Q: What chemical problem does this site pose?

A: The target, a lipocalin-like domain-containing protein from Cytophagales, mixes greasy side chains with acidic groups and exposed backbone. A minibinder must cover the former without stranding the latter. All structures and binding changes here are computed predictions, unconfirmed by measurement.

Q: The target sequence is MKTLRFPLYLALGAAALLSSCKKDKDKDEVKPKTKTELLTDKSWMMTAQTITPGLRTSSGEVVTDLYAQMDACDQDDLLQFAKPDGYTLNEGATKCNPNGPQSYPGTWSFGSNESTLTLKLGNQDPNTYTVQEISDNTMRLTESGTSGGTSYTITYTFSKR

The starting binder is MRIIIIKVDSNKDGLVFGQKPPTFEEFKELRRKSLEAAGKEETFTDEELREFYDRLYKNPGEISEDELKEIFPSLIQVFDMKGRRYYILDLSA

The two are predicted to dock like this:
């Protein structure tokens, strides 16, 4: 029987109960996926885009739902991520410009202990987002700006396709 | 109602919705919608519009808010997103 060390017995308490009963084998640990694995395993499609505080229109209406403002041909765009840093913006099933390319290549990187995601398409300036969530089925990104001394936040929500 | 975000970068490429730059035809359609929303008539030629388009997406730092409002009279708000400018157009009638 292997000796239970204090940290090991906390992690392997049941396994350490065994004397010459040699039947228990190394257990396969189920490890959480890394943020990179979660980001890169499938494509992402936007499902929501909001702005907080809301925008006041000329008619006085307050708008927070920016996703409803998008054209349908932009709503089926796919964000695709490959290891180690490959990014593709894919037009999906419909293109807003039928004569344009199907996809745009670029790069991605995490920063600040995976709290930021930077996306760069071709020769364009990079765009850095705050990572609010990357899980098995949801990615949520934010960016913030100011207007007239008021801080605004845009929140992007994606699901795996 | 329709809100369009035009992102104007200080370098040579502007981004619409922060993803990809518009084509000149997409820019003209946005101009047309902005005029309609503001109840105004077209006053520029295609050549004048192309010159503005080229300046906007080559040298965005040279474009004033007043010039942008001349091209997009439905402009209601400008905000700074960490050194990028977002312009909000109200395209509702």

In the model, does the binder substitution F79Q tighten or loosen the complex?

A: It loosens the modelled complex greatly. F79, in the second strand, rests against target I51 and S147; with glutamine, no reliable pose emerges. A polar amide probably suits this partly greasy spot poorly.

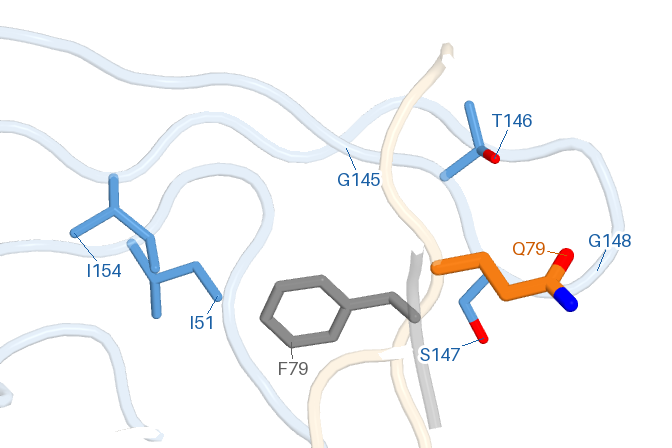
F79Q is laid onto the earlier pose near target I51 and S147, with old side chains gray, new ones orange and target residues blue. Dashes in these pictures mark polar contacts in a single prediction; the text follows the consensus of the predictions, so the two can differ.

Q: Does Q19H strengthen binding?

A: No, predicted binding stays about the same. This loop position goes from no lasting contact to grazing target L121 and Q124, while the pose shifts. The starting binder remains the template, our best design so far.

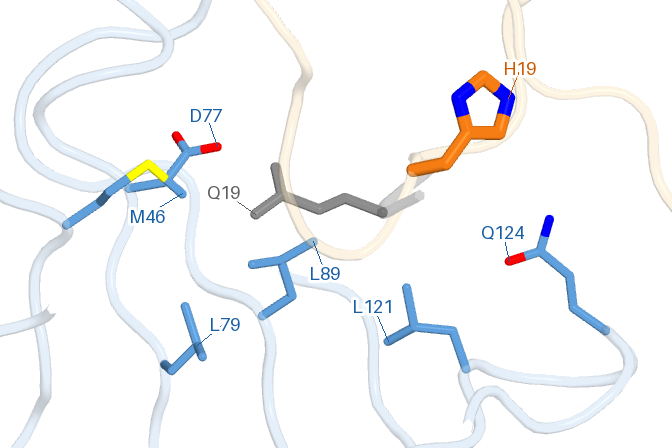
Q19H is shown near target L121 and Q124.

Q: Is the binder improved by M81P?

A: It appears not; predicted binding worsens. Loop residue M81 lies across target E143, S144, G145 and I154, whereas proline only skims the first three. Neighbouring D80 also loses its backbone hydrogen bond to target T146, perhaps because proline constrains the chain.

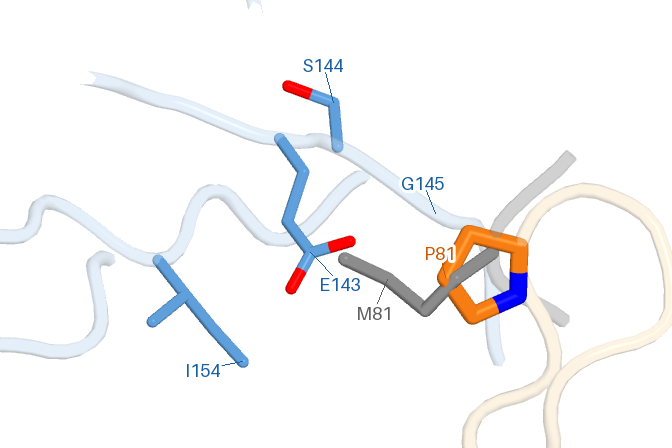
M81P is shown beside target E143, S144, G145 and I154.

Q: Rate Q19V/D80N/M81P: helps, hurts, or neutral?

A: It hurts badly in the prediction. No credible pose remains for the D80 backbone bond or the M81 contacts. Proline is unfavorable alone, but the further damage cannot be divided between V19 and N80.

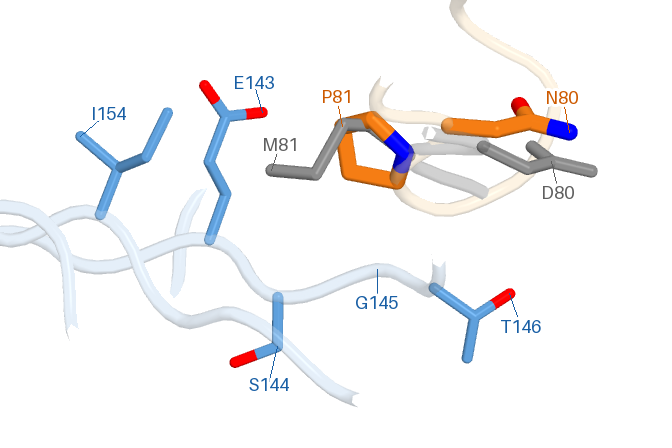
D80N and M81P are shown near target E143 through T146.

Q: Would you expect F79I to help engage the target?

A: Yes, it should help. The pose shifts, and position 79 trades target I51 and S147 for G145, T146 and Y152. A compact, branched hydrocarbon favors strand geometry and may fit more snugly than the ring. This becomes the template.

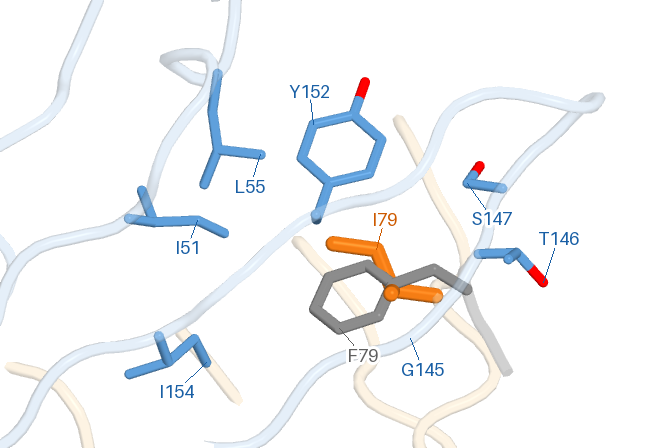
F79I is shown among target I51, G145, T146 and Y152.

Q: Up, down, or flat: binding after I76L?

A: Flat, as predicted. In the second strand, isoleucine brushes target R56 and T57, while leucine settles against T57. The isomers seem interchangeable, and the template stands.

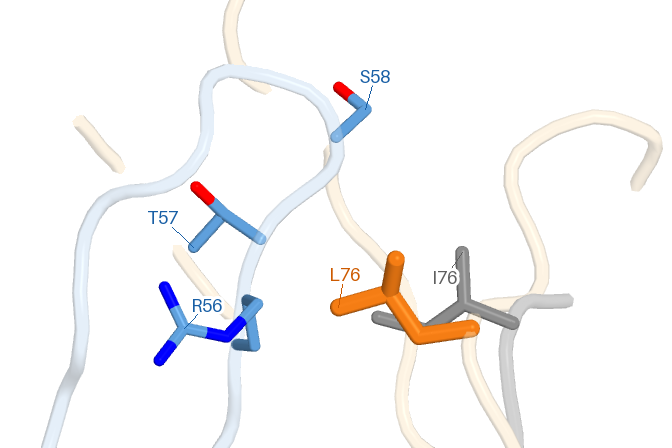
I76L is shown beside target R56 and T57.

Q: Does L15Y/P21W/I79R tighten or loosen the modelled complex?

A: It loosens it greatly, and the binder docks differently. Neither new loop aromatic finds a lasting partner. R79 gives up isoleucine's packing for a backbone hydrogen bond to target Y156. Charge at this nonpolar position is a plausible culprit, though it is not tested alone.

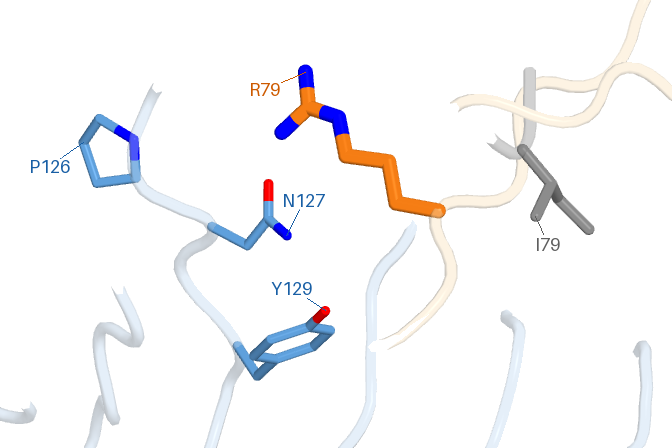
I79R is shown near target P126, N127 and Y129, with the old binder laid onto the new pose.

Q: Does M1L/P21L/I76T strengthen binding?

A: No, computed binding hardly moves. Terminal L1 gains contact with target T57, position 21 still grazes target Q124, and T76 loses isoleucine's faint contacts. These changes may be minor or may cancel.

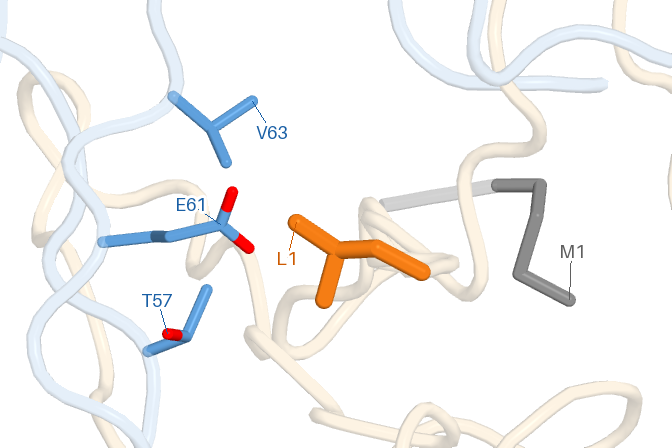
M1L is shown near target T57 and V63, with the old binder laid onto the new pose.

Q: Is this candidate improved by D9E?

A: It appears not; the prediction is essentially unchanged. The longer acid in the first strand brushes target Q124 and N127 instead of Q69. In the shifted pose, binder K12 gains a salt bridge to target D125, but I79 loses target T146.

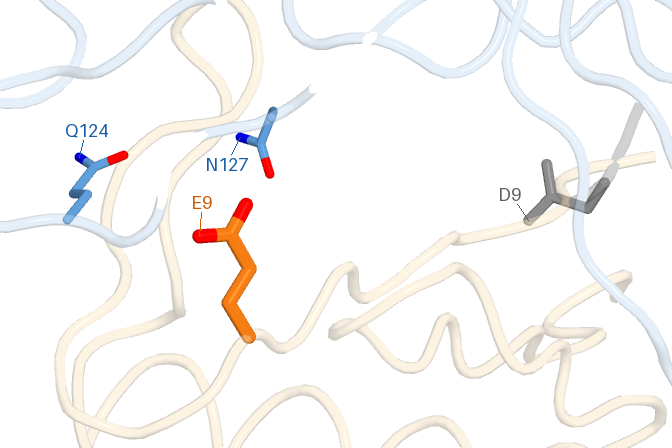
D9E is shown near target Q124 and N127, with the old binder laid onto the new pose.

Q: Rate M1S/E26Q/G83N: helps, hurts, or neutral?

A: It helps, by the prediction. Three positions with little or no contact now hydrogen-bond to target backbone: terminal S1 to Q69, Q26 in the first helix to C96, and loop N83 to P126. Neutral polar groups suit exposed backbone, but the pose also shifts, and no single substitution earns the credit. All three enter the template.

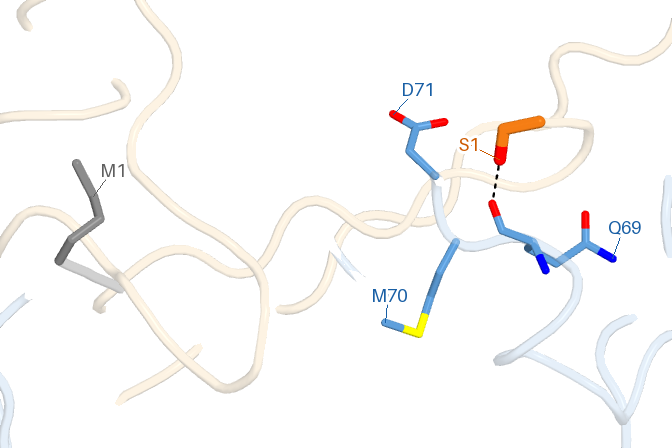
M1S is shown near target Q69, M70 and D71, with the old binder laid onto the new pose.

Q: Would you expect N59E/L68M/D80E to help?

A: Yes, it should help, and all three are carried forward. Loop position 59 and helical position 68 stay off the target, and E80 keeps the second strand's backbone bond to target T146. The contacts do not explain the gain.

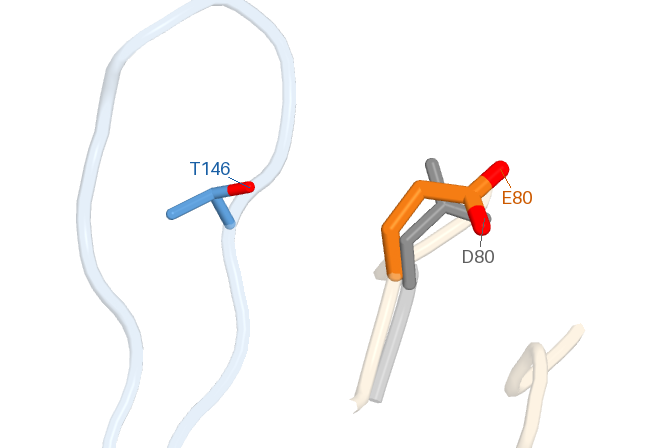
D80E is shown beside target T146.

Q: Up, down, or flat: binding after M81A?

A: Down, in the model. Methionine presses against target E143 and S144; alanine only skims S144 and G145. Binder R84 gains a salt bridge to target E143, but binder K7 and D9 lose hydrogen bonds. Together with the proline result, this suggests that methionine's reach matters.

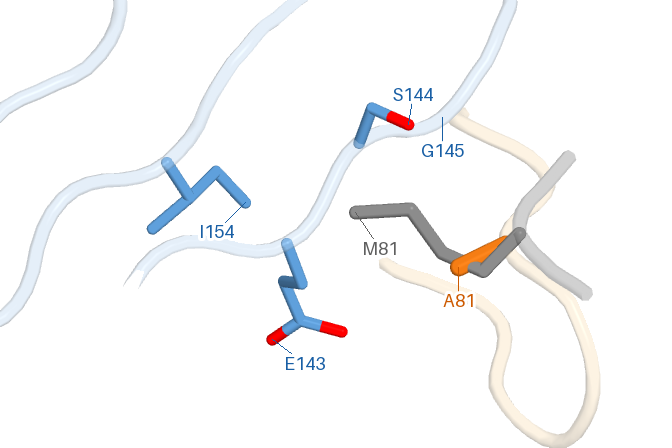
M81A is shown beside target E143, S144 and G145.

Q: Does D9S/E41P/F44K tighten or loosen the complex?

A: Neither; the modelled complex holds about as well. D9 bonds to the backbone of target D125 despite their like charges, and serine bonds to that residue without the repulsion. Loop positions 41 and 44 stay out of contact. The apparent relief brings no net gain.

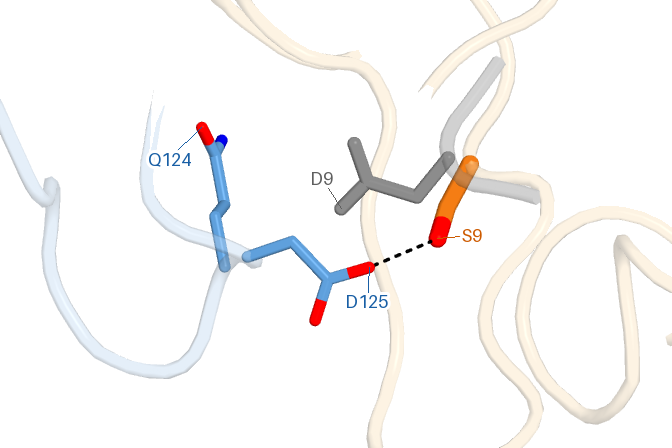
D9S is shown beside target Q124 and D125.

Q: Does I3L strengthen binding?

A: No, predicted binding is similar. In the first strand, leucine keeps the backbone bond to target Q69 and the contact with V63, while its side chain trades Q69 for L55 and T57. Either hydrocarbon seems adequate.

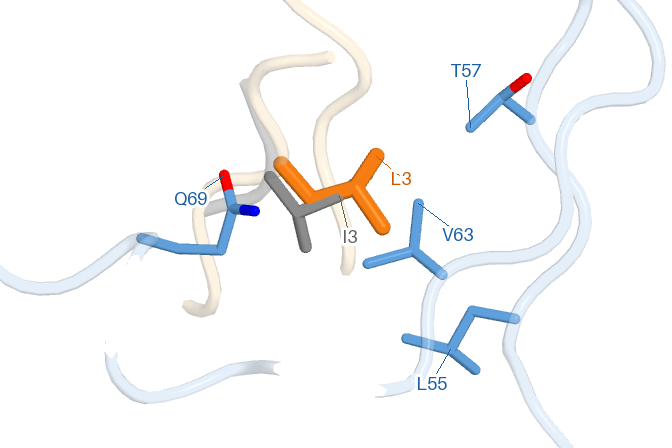
I3L is shown among target L55, T57, V63 and Q69.

Q: Is the binder improved by N11S/Q19G/I71M?

A: It appears not; computed binding stays level. Loop S11 hydrogen-bonds to target D125, as asparagine does, G19 adds a backbone bond to target Q124, and helical position 71 remains uninvolved. The template is unchanged.

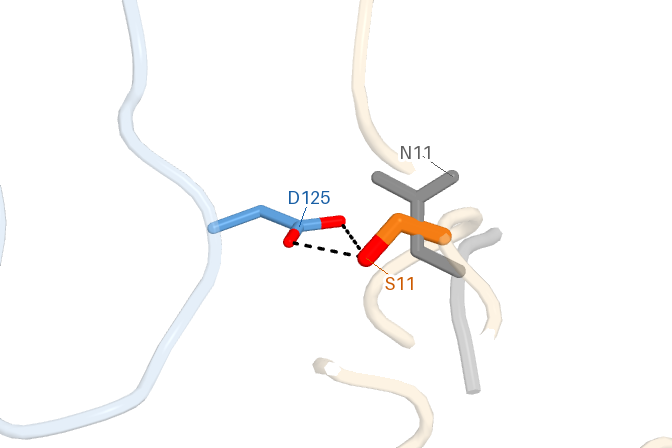
N11S is shown beside target D125.

Q: Rate I3A/F17D/D90A: helps, hurts, or neutral?

A: It hurts in the prediction. A3 loses its hold on target V63 and Q69, loop D17 loses phenylalanine's light contacts with target L89, L121 and Q124, and A90, in the third strand, cannot keep aspartate's hydrogen bonds to target S58. Any of these losses could contribute.

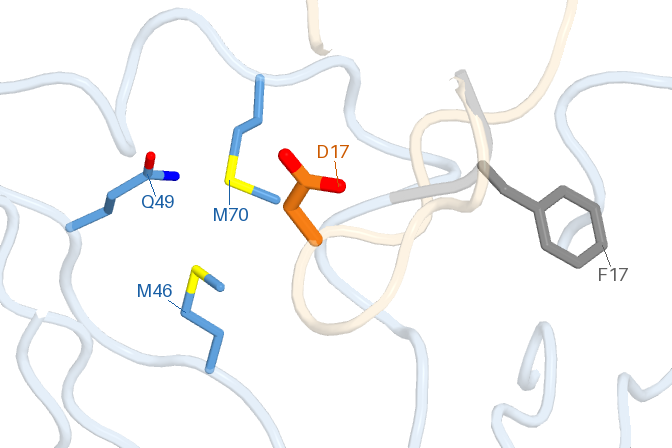
F17D is shown near target M46, Q49 and M70, with the old binder laid onto the new pose.

Q: Which design comes out best?

A: The template carrying M1S/E26Q/N59E/L68M/F79I/D80E/G83N, which is predicted to bind far better than the starting binder.

Its sequence is SRIIIIKVDSNKDGLVFGQKPPTFEQFKELRRKSLEAAGKEETFTDEELREFYDRLYKEPGEISEDEMKEIFPSLIQVIEMKNRRYYILDLSA

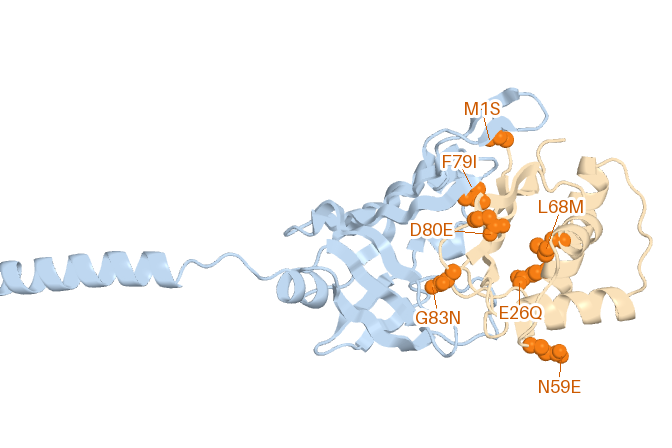
The final complex shows the target in pale blue, the binder in pale orange and side chains differing from the start as orange spheres.

Q: What does this target want from a binder?

A: The predictions favor a strand whose backbone pairs with target T146 and S147, with a branched hydrocarbon at binder position 79 and a long, flexible methionine at 81. Binder I3, I5 and I88 cover target V63, L66 and L55, and leucine also serves at 3.

Polar contacts surround these, though their individual worth is not isolated. Binder K20 meets target D74, D77 and E91; N11 bonds to target D125, Q26 to the target C96 backbone, Y86 to target E143, and D90 to target S58.

The predictions argue against glutamine and probably arginine at binder position 79, proline or alanine at 81, and stripping the contacts at 3, 17 and 90 together.